# Designing a minibinder against a DUF2794 domain-containing protein

The target is a DUF2794 domain-containing protein from Alphaproteobacteria.

Target sequence: MSHMNVTRKQTKAFYFSRAELSVILSAYATRVANSDWRDYALDHIANCAIFSIFRHTHEQPLFTIEKHRQKGKDKALFMLRDRQKILFKGTKLSDLISYLHRLPRLVK

Starting binder sequence: NKKKYLKEVVEILEELLEKYFEKIDKKLKKLKKDDPKAKKARKLFKKVKKDNYKKLKEFAEKNKKSKGSIRGSPFDNDSEDYQELQRLLKELLQ

Computed backbone of the complex, before any changes:
């Protein structure tokens, strides 16, 4: 057991709020019947909450929705990523979800 | 903290399932009672609903025991019963 390390003495874990979860999970549930969004994972790490969307369980995610704590700021930063790059960045989750819905050529 | 977070996720998923089942229930109410395909759809709906709530309970238990991320979907898009129900609804409501 590591006793000398900077271990996980924790800080408060950073999470999506219930309202944010409801929006994200609703968007996911709406799309699961009509798309390749077959699975998801919900993670948190220091200063970041992550919702990953998968085509198949065990593959790399198609997208991640990330909520980042901004040091010294009241508003979190939301990012939408695909496998390679940031597709959207902003402080309003609703804008990220709108952007995600407007991506017409993701997956058939 | 993970325990409280998981509880919120399970509650939200349950609400989404309830709303989804309400939509299916409304569609089923439009069908003629004596139609054999409508009777089949209603039986499938009862089974699909039971299976999805069971999967939600399994999702919750699995994630209580797991370390790290909350994973998995309680929605069973690939089940034969779900696919047949959707096919029947599409056919009967055209």
């Amino acid at each position: 057991m590591s006793h000398m390390n900077v271990t996980r003495k924790q800080t408060k874990a950073f999470y999506f709020s219930r309202a944010e979860l409801s929006v994200i999970l609703s968007a996911y549930a709406t799309r699961v019947a009509n798309s390749d969004w077959r699975d998801y994972a919900l993670d948190h790490i220091a200063n970041c909450a992550i919702f990953s969307i998968f085509r198949h369980t065990h593959e790399q995610p198609l997208f991640t929705i990330e909520k980042h704590r901004q040091k010294g700021k009241d508003k979190a930063l939301f990012m939408l990523r695909d496998r390679q790059k940031i597709l959207f960045k902003g402080t309003k989750l609703s804008d990220l979800i709108s952007y995600l819905h407007r991506l017409p050529r993701l997956v058939k | 903290n993970k325990k409280k977070y998981l509880k919120e996720v399970v509650e939200i998923l349950e609400e989404l399932l309830e709303k989804y089942f309400e939509k299916i229930d409304k569609k089923l109410k439009k069908l003629k009672k004596d139609d054999p395909k409508a009777k089949k759809a209603r039986k499938l709906f009862k089974k699909v609903k039971k299976d999805n709530y069971k999967k939600l309970k399994e999702f919750a238990e699995k994630n209580k025991k797991s370390k790290g991320s909350i994973r998995g979907s309680p929605f069973d898009n690939d089940s034969e019963d779900y696919q047949e129900l959707q096919r029947l609804l599409k056919e009967l409501l055209q």

Every structure and every binding outcome described here was computed, not measured in a laboratory.

## The second helix and the strand-facing loop

The first mutant, F59T, was built from the starting binder, which served as the reference. Toward the target, it was predicted to be neither stronger nor weaker. F59 sits on the binder's second helix, where its aromatic ring only grazed the target's Y40. Threonine is smaller and more polar, and T59 made no lasting contact with the target. Elsewhere, the binder's S73 gained a hydrogen bond to the backbone of the target's R38, and the binder's P74 came to rest against Y28. The likeliest reading is that F59 contributed too little for its loss to matter. The reference stayed as it was.

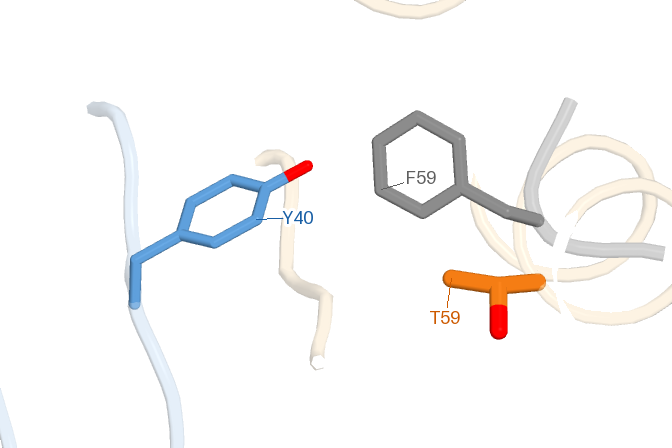
F59T on the binder's second helix, with the old side chain in gray, the new one in orange and the target's Y40 in blue. Throughout, dashed lines are the polar contacts of just the one model drawn; the text follows the consensus of the predictions, so the two can differ.

S69P changed the loop that follows the second helix. Binding to the target was predicted to stay level with this mutation. In the reference, S69 touched the target's D43 and formed a hydrogen bond with it. Proline has no hydroxyl group, so that bond disappeared, although P69 still lay against D43. The binder's F59 now reached Y40, and its N77 touched A33. The hydrogen bond to D43 was probably worth little by itself, and the starting binder remained the reference.

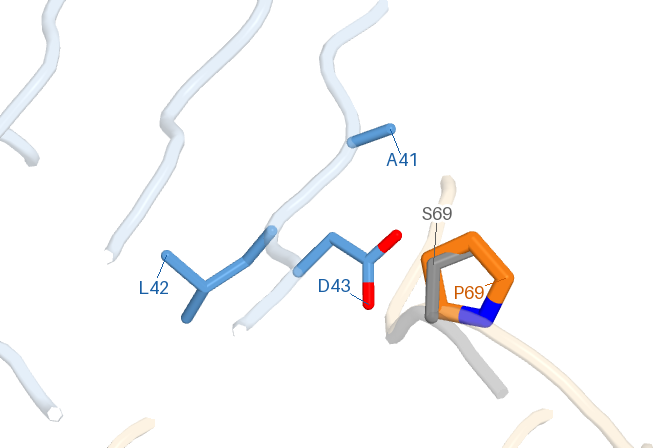
S69P in the binder's loop, shown with target residues A41, L42 and D43.

R71K came next, two residues further along the same loop. Relative to the reference, it was predicted to bind about the same. R71 rested against the target's A41, and K71 did too. Both side chains are long and positively charged, which may be why the swap changed so little. The binder's F59 again picked up contact with Y40, with no predicted benefit. The mutation was not carried forward.

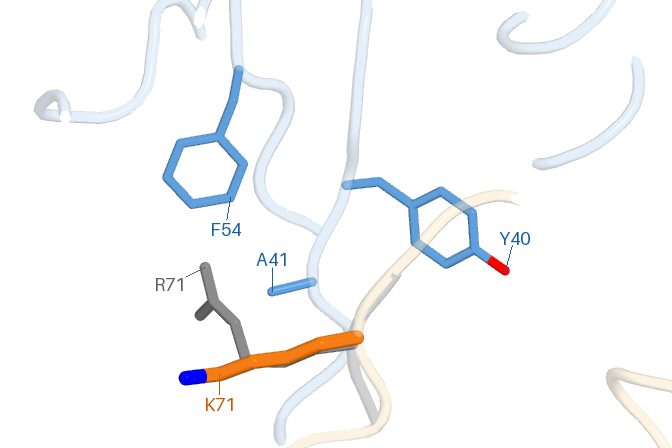
R71K in the binder's loop, shown with target residues Y40, A41 and F54.

## Along the first helix

V9W placed a much larger side chain on the binder's first helix. This mutant was modelled as a far weaker binder than the reference. V9 is small and nonpolar, and in the reference it lightly touched four target residues: L21 and L25 on a helix, and Y40 and L42 on a strand. With tryptophan there, the modelling no longer settled on a dependable arrangement of the two proteins, so the new contacts can't be read. The surroundings are nonpolar, which should suit tryptophan's chemistry, so its size is the more likely problem. The reference kept V9.

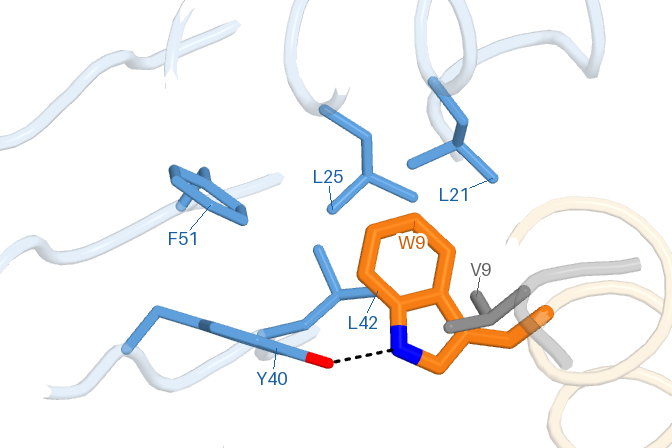
V9W on the binder's first helix, shown with target residues L21, L25, Y40, L42 and F51.

Y5F altered a residue one helical turn earlier. Predicted binding stayed level. Y5 lay against the target's Y15 and L21, and F5 kept both of those contacts while adding L42 and H44. The two side chains differ only by a hydroxyl group, and in the reference that group had no hydrogen bond to the target. Removing it therefore probably cost little, though the extra contacts brought no predicted gain either. Y5 stayed in the reference.

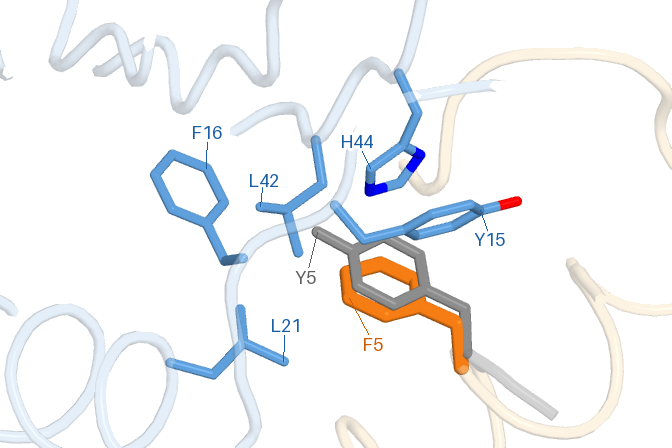
Y5F on the binder's first helix, shown with target residues Y15, F16, L21, L42 and H44.

N1R changed the binder's first residue, in the loop that leads into the first helix. Compared with the reference, it is expected to bind about equally well. N1 only brushed the target's Y15, and R1 had no lasting contact at all. Arginine's added length and positive charge found no stable partner here. The contact between the binder's F59 and the target's Y40 appeared once more. With so little at stake at this end of the binder, an even result is unsurprising, and N1 was kept.

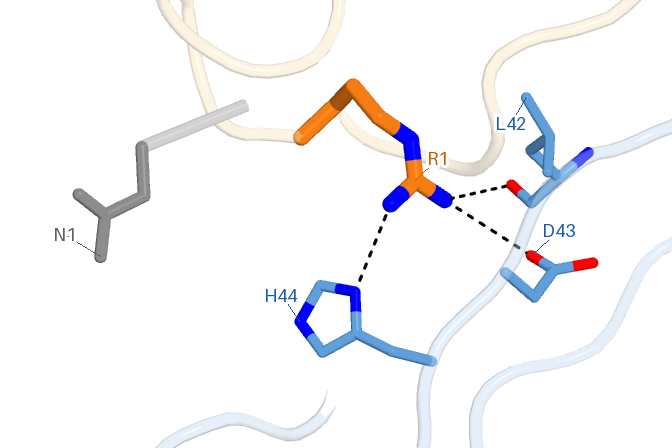
N1R at the start of the binder, with the old binder laid onto the new pose and target residues L42, D43 and H44 drawn.

## Back to the loop, then the helix

R71T returned to position 71 with a short, uncharged side chain. Toward the target, this mutant was predicted to be neither stronger nor weaker than the reference. T71 still rested against A41, as both arginine and lysine had. F59 also touched Y40 again. Since a charged and an uncharged replacement gave the same result, the positive charge at position 71 was probably not essential in this version of the binder. The reference kept R71.

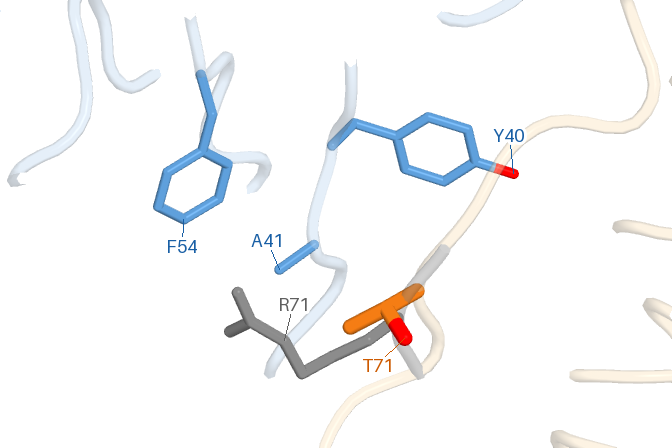
R71T in the binder's loop, shown with target residues Y40, A41 and F54.

K2M swapped a charged residue for a nonpolar one at the start of the first helix. Predicted binding held level. K2 had only a faint contact with the target's Y15, while M2 lay against H44 instead. Methionine is flexible and nonpolar, so it can make such a contact, but the exchange brought no predicted advantage. K2 remained.

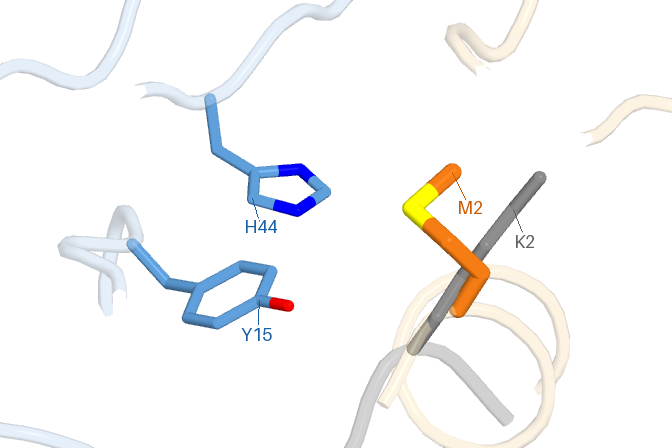
K2M near the start of the binder's first helix, shown with target residues Y15 and H44.

F75W enlarged an aromatic side chain in the loop, near the target's helix. Relative to the reference, it was predicted to be the weaker binder. F75 rested against the target's A29. W75 kept that contact and added Y28, while the binder's S73 gained a hydrogen bond to D39. On paper this is a richer set of contacts, so the contacts do not explain the predicted loss. The mutation was dropped and F75 stayed.

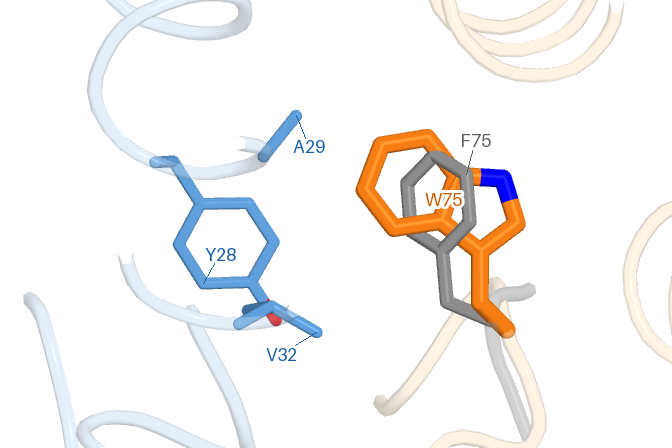
F75W in the binder's loop, shown with target residues Y28, A29 and V32.

I12P went into the middle of the first helix. The resulting mutant was computed to be a far weaker binder. I12 is a central contact in the reference, where it touched the target's R18, L21, S22 and L25. With proline in its place, the modelling gave no trustworthy placement of the binder on the target. Proline disrupts helices when placed inside them, and it also lacks isoleucine's larger nonpolar side chain. Either effect could have contributed. I12 was retained.

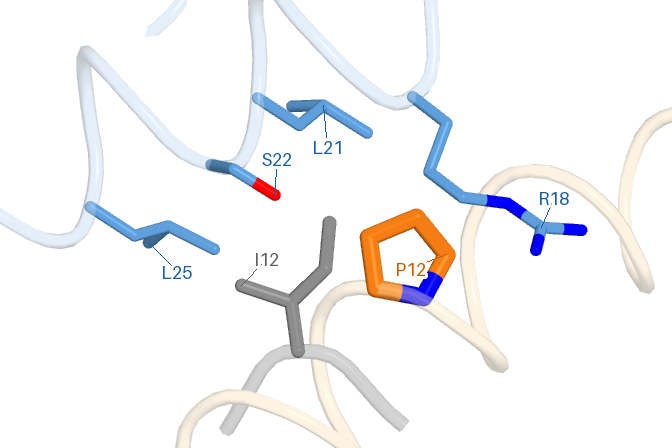
I12P on the binder's first helix, shown with target residues R18, L21, S22 and L25.

## The first helix again

Y5K replaced the tyrosine at position 5 with a long, positively charged side chain. Binding to the target was predicted to rise. Y5 had touched Y15 and L21. K5 kept Y15, gave up L21, gained H44, and used its side chain to form a hydrogen bond to the backbone of the target's F16. Elsewhere, the binder's V9 now rested against L25, and its F59 against Y40. The new hydrogen bond is a plausible source of the gain, because phenylalanine at the same position could not form one and was predicted to make no difference. Y5K was carried forward, and the binder with K5 became the new reference.

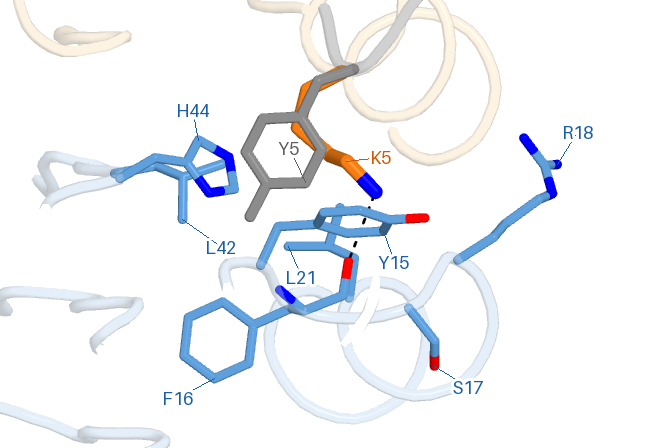
Y5K on the binder's first helix, shown with target residues Y15, F16, S17, R18, L21, L42 and H44.

L16I was a subtle change further along the same helix, made in the binder with K5. Relative to this reference, it was predicted to bind about the same. L16 lay against the target's L25 and S26, and I16 touched the same two residues. Leucine and isoleucine are equally nonpolar and contain the same number of atoms, which fits the even result. L16 was kept.

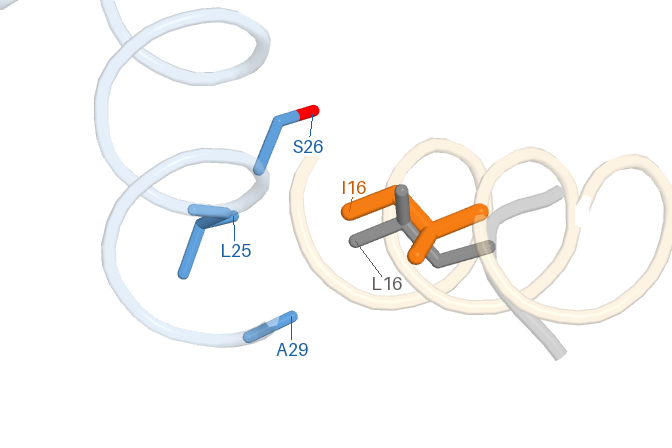
L16I on the binder's first helix, shown with target residues L25, S26 and A29.

R71K was then repeated in the binder with K5. Toward the target, it was again predicted to be neither stronger nor weaker. K71 held the same contact with A41 that R71 had made. As before, one long, positively charged side chain seems able to stand in for the other. The reference did not change.

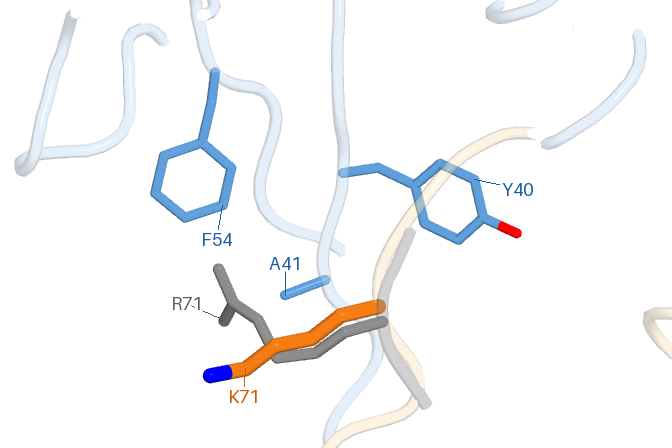
R71K in the loop of the binder carrying K5, shown with target residues Y40, A41 and F54.

E15Y removed a negative charge from the first helix. Predicted binding stayed level. E15 had formed a salt bridge with the target's R18. Y15 on the binder made no lasting contact with the target, and the binder's I12 also lost its contact with R18. The even result may reflect the binder's E11, which still formed its own salt bridge with R18. E15 was kept.

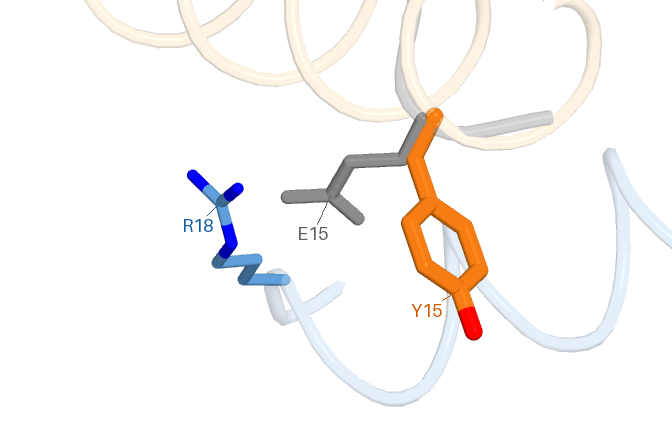
E15Y on the binder's first helix, shown with the target's R18.

## The loop beside the target's helix and strand

S73W put a large aromatic side chain into the binder's loop. Relative to the reference, it was predicted to be the stronger binder. S73 had touched Y28 and Y40, and its backbone had formed a hydrogen bond to D39. W73 lost that hydrogen bond but lay against Y28, A29, V32 and Y40, spanning parts of both the target's helix and its strand. The change had costs elsewhere: F59 lost contact with Y40, F75 lost contact with A29, and D78 lost its salt bridge with R38. The broad aromatic and nonpolar surface of tryptophan probably outweighed these losses. S73W was carried forward, and the reference now had both K5 and W73.

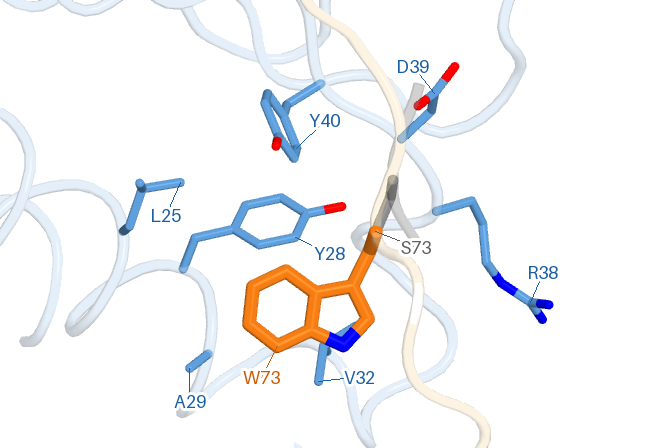
S73W in the binder's loop, shown with target residues L25, Y28, A29, V32, R38, D39 and Y40.

I70H exchanged a nonpolar loop residue for a more polar one. This mutant was predicted to be a weaker binder than the reference. I70 paired with the target's L42 through backbone hydrogen bonding, and its side chain also lay against L42. H70 kept the backbone pairing but lost the side-chain contact. W73 lost its contacts with Y28 and A29 as well, while the binder's P74 gained contacts with Y28 and Y40. Histidine is a poorer match than isoleucine for a leucine neighbor, which probably explains part of the drop. I70 was kept.

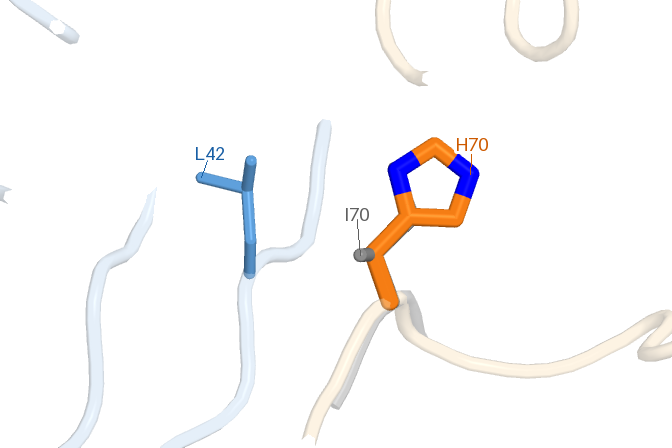
I70H in the binder's loop, shown with the target's L42.

D78Q removed a negative charge near the end of the loop. Binding was predicted to stay level. D78 no longer had a lasting contact with the target once W73 was in place, and Q78 made none either. The binder's R71 lost a salt bridge with the target's D39, yet no predicted penalty followed. The side chain at position 78 probably mattered little in this version of the binder, and D78 was left in place.

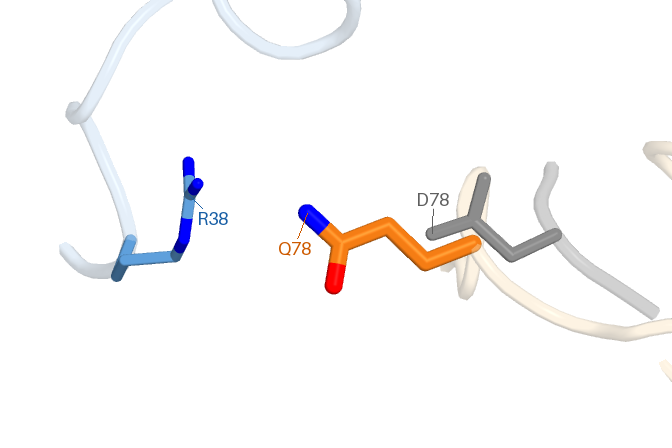
D78Q in the binder's loop, shown with the target's R38.

S69A revisited position 69 in the binder with K5 and W73. It is expected to bind about as well as the reference. S69 touched A41 and formed a hydrogen bond with D43. Alanine cannot form that bond through its side chain, and A69 made only slight contact with A41, L42 and D43. The salt bridge between R71 and D39 was lost here too. As with proline at this position, losing the bond to D43 had no predicted cost. S69 was kept.

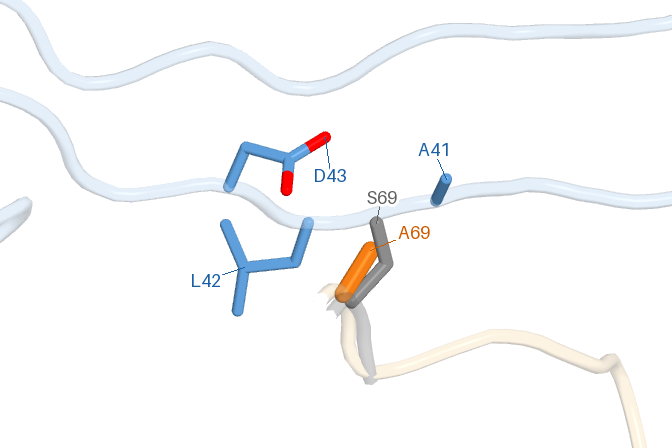
S69A in the binder's loop, shown with target residues A41, L42 and D43.

## The final binder

The best design overall, by these predictions, was the one carrying Y5K and S73W. It was predicted to bind far more strongly than the starting design, and each of its two mutations had been predicted to help when it was added.

Final binder sequence: NKKKKLKEVVEILEELLEKYFEKIDKKLKKLKKDDPKAKKARKLFKKVKKDNYKKLKEFAEKNKKSKGSIRGWPFDNDSEDYQELQRLLKELLQ

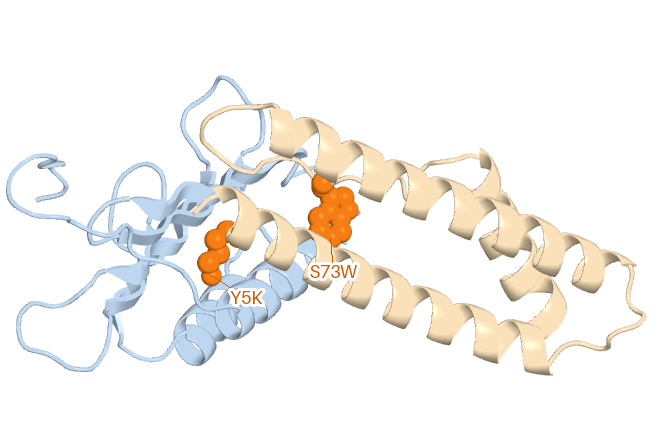
The whole final complex, with the target in pale blue, the binder in pale orange and the side chains that differ from the start shown as orange spheres.

## What this target wants from a binder

The predictions favor a binder that uses two surfaces together. Its first helix lies against the target's helical residues from R18 to S26, while its loop pairs with the strand around Y40 and L42 and reaches across to Y28, A29 and V32.

On the first helix, position 12 seems to call for a nonpolar side chain that suits a helix. Isoleucine fills that role among R18, L21, S22 and L25, and proline should be avoided. Position 9 favors something compact such as valine, since tryptophan was predicted to be very harmful. Position 16 accepts either leucine or isoleucine against L25 and S26. At position 5, lysine was favored over tyrosine, probably because it can rest against Y15 and H44 while also forming a hydrogen bond to the backbone of F16. Phenylalanine offered no predicted advantage there.

Negative charge near the target's R18 makes chemical sense, and the final binder provides it twice, through E11 and E15. Replacing E15 alone had no predicted cost. E11 was never changed, so its importance remains open.

In the loop, position 70 should stay nonpolar to suit L42, because keeping the backbone pairing was not enough to rescue histidine. Position 73 favors a broad aromatic side chain, with tryptophan preferred over serine. That preference does not extend to every nearby position: at position 75, tryptophan was predicted to be worse than phenylalanine, though this was tested only before W73 was present.

Other positions leave more freedom. Position 71 accepted lysine and threonine, and position 69 accepted proline and alanine, without a predicted change. Contact between F59 and Y40 came and went without tracking predicted binding, so it is a poor guide. More broadly, adding contacts is not a reliable goal in itself. The predictions favor nonpolar side chains of the right size against the target's nonpolar patches, and polar groups where they have a clear partner.